The target is a recombinase family protein from Bacillus, or possibly one domain of it.

Target sequence: MKKVGYARVSAKDQSLDTQLIQLEKYGCDEIVSEKITGVSKERKLFELVEELNADDKIIVTKIDRLGRSTLQSIELVEKMNKKGIGLVILDMQMDTTTITGKLFFSIMSAFAEWERLNLLEKQERGIQAARLKGKHLGKPRQWNKAGMEEAIKMYEDERIVSEIVDITKVSRSALYRELKKRGIVRNEK

Starting minibinder: SKEKVMRLNMEFKAQMERVEETGSEEDKQKFRDLYDELRAEGLKFFREEGYGPLLEKMVNEIVARMQ

Here is the predicted structure of the unmutated complex.
């Protein structure tokens, strides 16, 4: 289990020393820092998430070190959770490996998904009105049967699941649920 | 209680998947009812755990994007 502290500053932010002191007090195995300007991305943070393994932890002083918005931070935590990477947020005394921490972010992730579902519902009502007028202006919902059949075909052709999701827009969870229902398996690399 | 919030969270996620599968208005209404209940019970529980202000901030940001 490796504990990596992550510190982030902007061009005008002078709080790096405070972050480093808090991360050192926690007892990290290493500390990665990066400077973020205007439109730049958290490149070192994303590289860290990709290189760490299950049971490793990232430690930050505040949740806003993960991204510019609450939703962006939730998305990164979801990715970390899928990889088994823990997150410790010092100012909240939060650890995503605990039952309480997992529950908190699971609820936040669910609320973010509800926003997406409500947006799709509003788009669908607009599409339905256009269809009654003889027009089709939108795209199909992600649970379109034709998209699912294509995704299953690509899966049986041994395409990479992330590629299938990107192309068909069928979610990974929806795909695996339908594969289980139909009894379809393959040898994963 | 923690057990109630855990149960509601599981039901909420399951109902969200059902809405994605069926798209029916009945399933959407059940989903909205579960959202309201989970929000209320979650706020109560996390205030007891000391996370109330953060939860309210995060929920309000998400709700603002819904409007």

All structures and effects on binding described here come from computation, not from experiment.

## Mutant 1

Q: The starting binder is the first reference for comparison. What do N9→S in its first helix and L38→K in its second do?

A: Predicted affinity decreases. Neither design can be placed reliably on the target, so contacts cannot explain why.

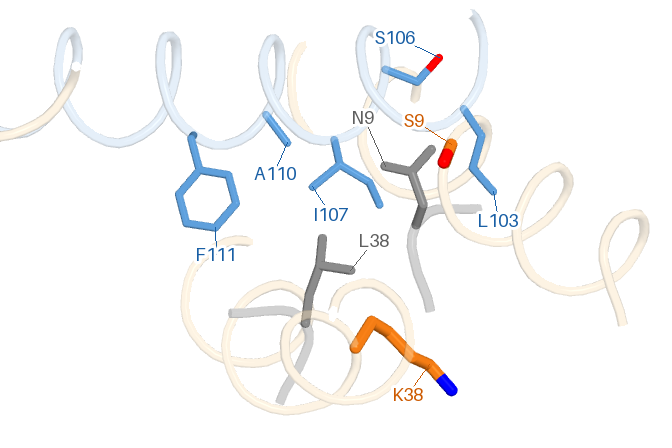
N9→S and L38→K with target L103, S106, I107, A110 and F111; old side chains are gray, new ones orange and target residues blue. Here and below, any dashes link polar atoms that lie close in one sampled model; a bond that most other predictions lack is treated as absent in the text.

## Mutant 2

Q: How does the binder respond to G23→Q in a loop plus E61→T in helix 3?

A: The pair is predicted to weaken binding. The binding geometry remains uncertain, and neither substitution can be singled out.

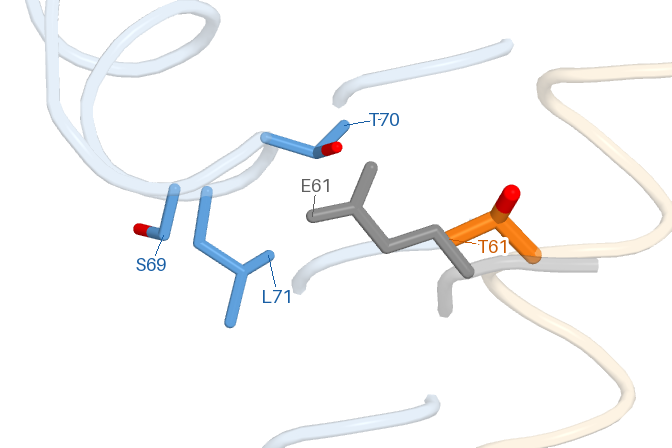
E61→T with target S69, T70 and L71.

## Mutant 3

Q: E21→D shortens an acidic side chain in binder helix 1. What follows?

A: The substitution is predicted to be neutral. It keeps the charge and yields no dependable model of the complex, and the starting binder remains the reference.

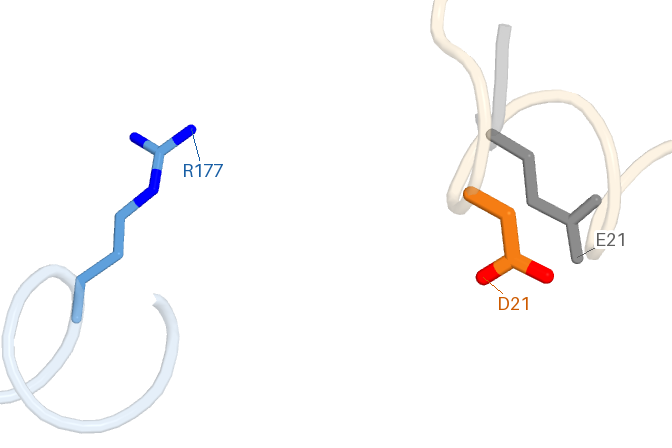
E21→D with target R177.

## Mutant 4

Q: What about V5→Y in binder helix 1 together with L38→M in helix 2?

A: This combination is expected to reduce affinity and is set aside. With the binder's placement still unresolved, the cause is unclear.

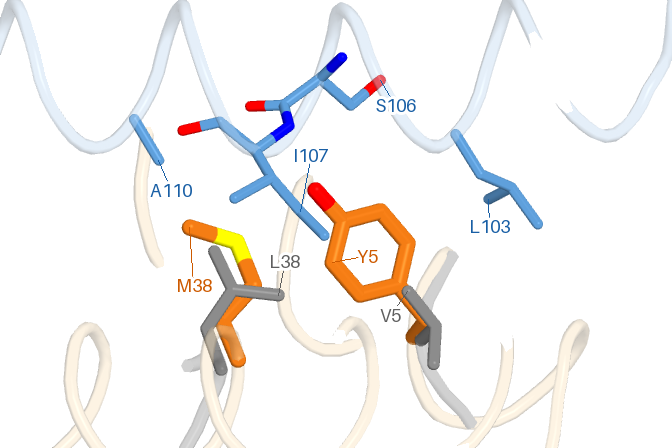
V5→Y and L38→M with target L103, S106, I107 and A110, the old binder overlaid on the new pose.

## Mutant 5

Q: Y35→F removes a hydroxyl from binder helix 2. What is the effect?

A: Predicted affinity increases. The binder now takes a well-defined position, with F35 against target F111 and W114. A plain phenyl ring may suit this aromatic patch because it has no polar group to pull away from water. This mutant becomes the reference.

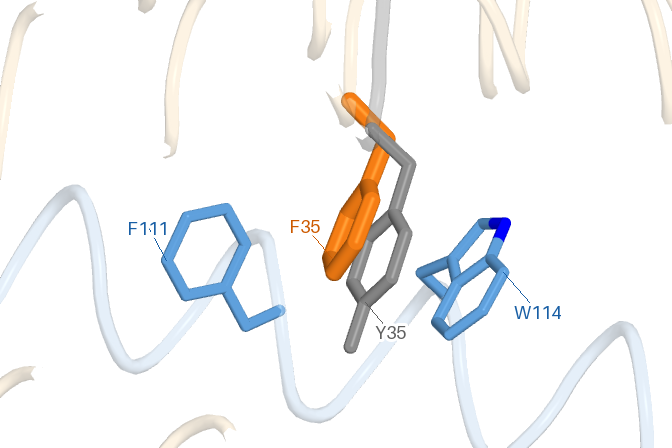
Y35→F with target F111 and W114.

## Mutant 6

Q: How does M16→V in binder helix 1 fare?

A: It is predicted to be strongly deleterious. M16 lies against target E113 and L117, whereas the valine mutant has no reliable placement. Valine probably lacks the reach, and its branching is less suited to a helix. M16 stays.

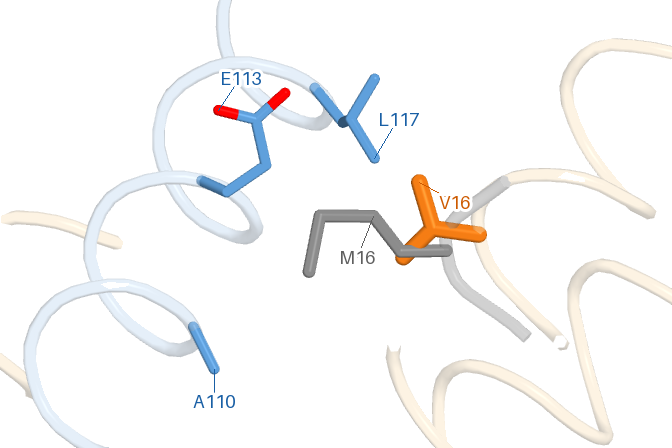
M16→V with target A110, E113 and L117, the mutant overlaid on the earlier pose.

## Mutant 7

Q: F31→A replaces a ring with a methyl side chain in binder helix 2. What happens?

A: The substitution is expected to enhance affinity. F31 contacts target W114 and L117, while A31 keeps only W114. However, binder M16 now reaches target W114, and binder V5 meets target I107. Removing bulk may let the neighboring helix settle against the target. A31 joins F35 in the reference.

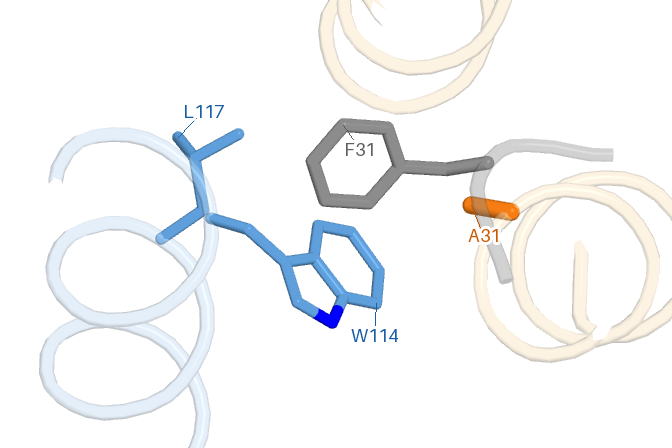
F31→A with target W114 and L117.

## Mutant 8

Q: What comes of K28→G in binder helix 2?

A: Predicted affinity decreases sharply. Although near the like charge of target R125, K28 rests against target E121 and forms a salt bridge with it. Glycine only grazes target L117 and E121, and binder F12, M16 and E20 each lose packing. Both the missing bridge and glycine's tendency to loosen helices could contribute. K28 is kept.

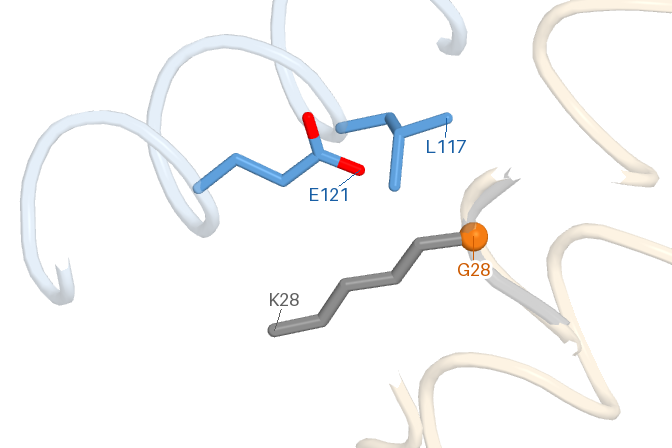
K28→G with target L117 and E121, the old binder overlaid on the new pose.

## Mutant 9

Q: V5→S puts a small polar residue in binder helix 1. How does it compare?

A: It is predicted to weaken binding greatly. Valine sits against target L103 and I107, which serine hardly reaches. Binder N9 gains packing with target S106, but contacts with target A110 and F111 are lost farther along the helix. This hydrophobic spot appears to need a nonpolar partner, and V5 stays.

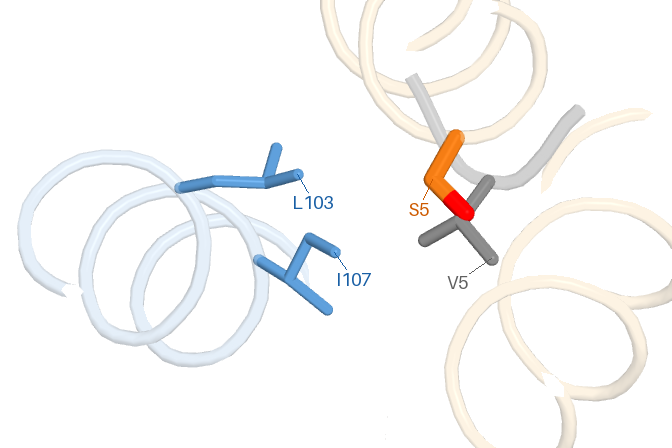
V5→S with target L103 and I107.

## Mutant 10

Q: What does K2→S do at the start of binder helix 1?

A: A large decrease in affinity is predicted, so the reference keeps K2. Lysine only brushes target I99 and L103, and serine brushes L103 alone. Such marginal contacts do not account for the result.

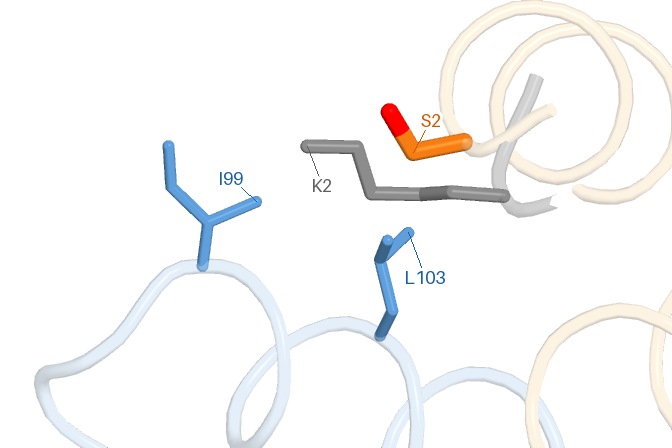
K2→S with target I99 and L103.

## Mutant 11

Q: R32→K and F46→D both fall in binder helix 2. What is their joint effect?

A: They are expected to reduce affinity severely. In the reference, R32 scarcely meets target W114, while F46 nestles among target T100, L103, F104 and I107. The mutant cannot be positioned with confidence and is dropped. A carboxylate facing that largely nonpolar patch is a plausible cause, though the substitutions are not separated.

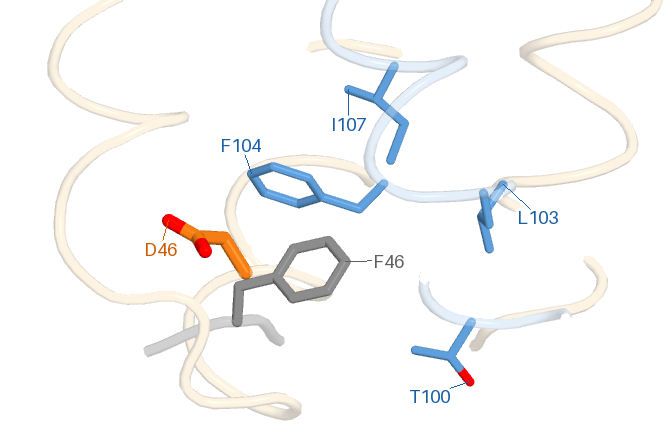
F46→D with target T100, L103, F104 and I107.

## Mutant 12

Q: And F46→L alone, at the same binder position?

A: This too is predicted to be highly deleterious. Leucine retains target F104 and I107 but gives up T100 and L103. Binder F45 and E49 pick up those residues, and binder K13 gains a hydrogen bond to target S109, while binder N9 loses its bond to target S106. Hydrophobicity alone seems insufficient without the ring's breadth. F46 remains.

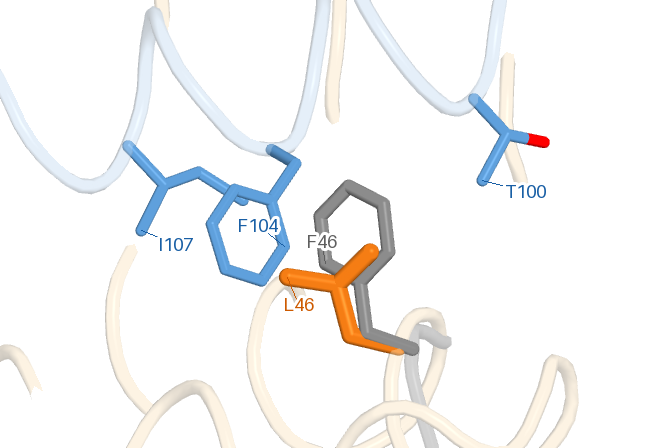
F46→L with target T100, F104 and I107, the old binder overlaid on the new pose.

## Mutant 13

Q: Y51→F removes a hydroxyl from binder helix 3. What results?

A: Predicted affinity is essentially unchanged. Tyrosine contacts target M92, M94 and T100 and hydrogen-bonds to the backbone of Q93. Phenylalanine contacts target M94, T100 and F104. The hydrogen bond may be worth little, or the new packing may offset its loss. The reference keeps Y51.

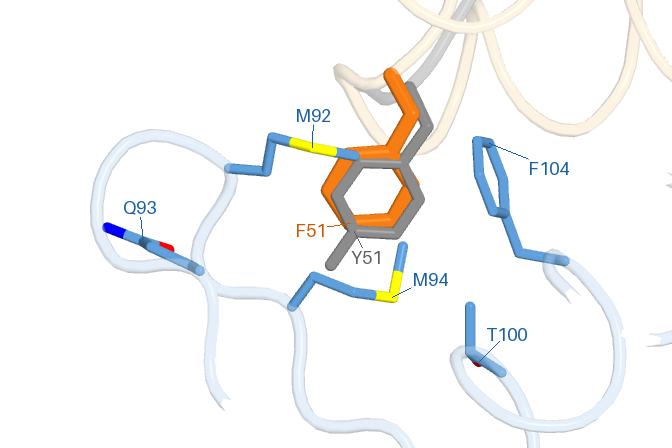
Y51→F with target M92, Q93, M94, T100 and F104.

## Mutant 14

Q: What if N9→E in binder helix 1 accompanies F35→Y in helix 2?

A: Binding is predicted to weaken, and neither is kept. E9 preserves the hydrogen bond to target S106 and the contact with I107, and adds L103. Y35 still meets target F111 and W114 and adds a hydrogen bond to E115. Binder helix 3 gains packing, but V5, F12 and M16 in helix 1 lose some. The result agrees with the earlier preference for F35, although E9 may contribute.

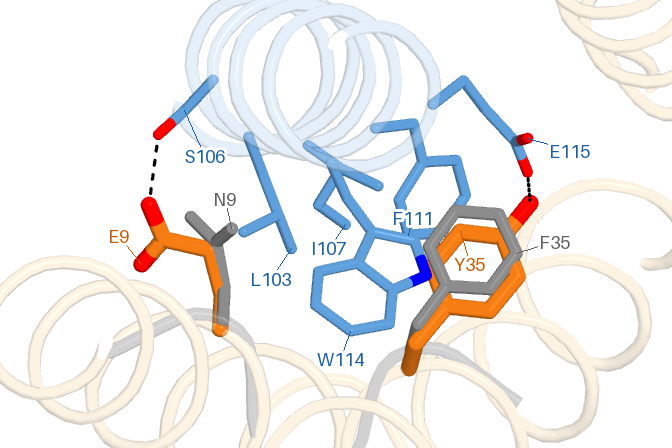
N9→E and F35→Y with target L103, S106, I107, F111, W114 and E115, the old binder overlaid on the new pose.

## Mutant 15

Q: What if E20→K in binder helix 1 accompanies L55→W in helix 3?

A: Binding is predicted to strengthen greatly. E20 forms a salt bridge with target R116 but lies near the negative E113. K20 bridges to target E113 instead and still contacts L117. Where L55 meets only target F104, W55 spans F104, I107, M108 and F111. Binder E49, Y51 and P53 also gain packing, while V5 loses target I107. Relieved repulsion and fuller hydrophobic coverage may both help, but their shares are unknown. Both substitutions enter the reference.

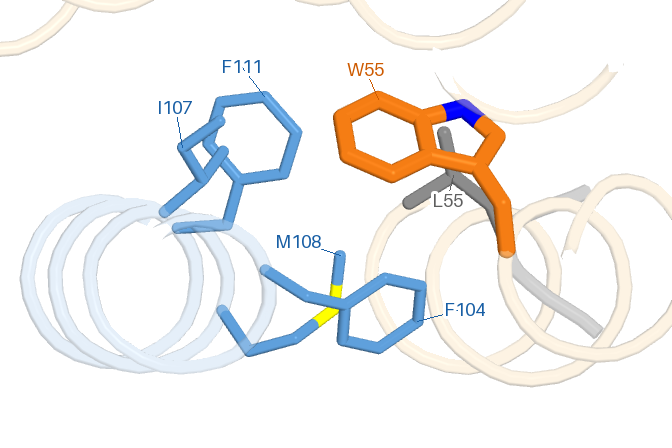
L55→W with target F104, I107, M108 and F111.

## Mutant 16

Q: E49→Y swaps an acid for an aromatic in binder helix 2. How does it fare?

A: It is expected to leave affinity about the same. Either side chain rests on target T100. Binder Q67 gains a backbone hydrogen bond to target K122, while binder L54 and M58 lose target M94 and I63, respectively. These shifts may cancel, and E49 stays.

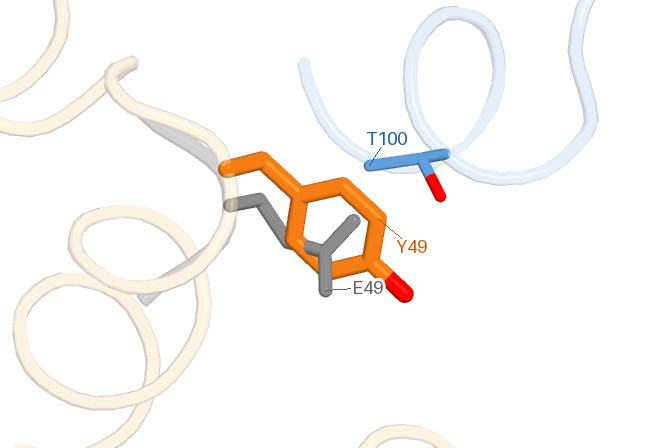
E49→Y with target T100, the old binder overlaid on the new pose.

## What the predictions favor

The best design is mutant 15, which carries E20→K, F31→A, Y35→F and L55→W and has far higher predicted affinity than the starting binder.

Final sequence: SKEKVMRLNMEFKAQMERVKETGSEEDKQKARDLFDELRAEGLKFFREEGYGPLWEKMVNEIVARMQ

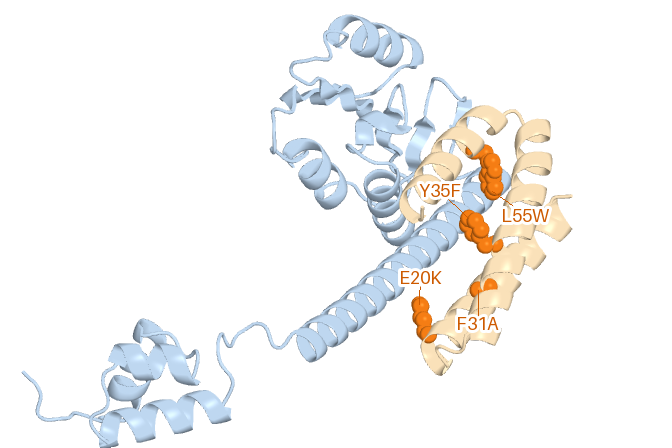
The final complex, with the target pale blue, the binder pale orange and side chains that differ from the start as orange spheres.

The predictions favor broad nonpolar coverage of the target's helical face at L103, F104, I107, M108, F111 and W114. On the binder, that means valine at 5, a long methionine at 16, and phenylalanine at 35 and 46, with alanine preferred to a bulky ring at 31. Tryptophan at 55 and lysine at 20 are favored as a pair. Binder F12, L38, L54 and M58 extend the modelled hydrophobic surface, though none is tested alone.

Around this core, the favored design sets binder K20, K28 and R65 against target E113, E121 and E115, respectively. Binder K2 is preferred to serine for unclear reasons, while position 49 tolerates tyrosine and 51 tolerates phenylalanine. The predictions argue against shortening the side chains at binder positions 16, 28 and 46, putting polar groups against the hydrophobic patch, or assuming that an extra hydrogen bond makes a better design.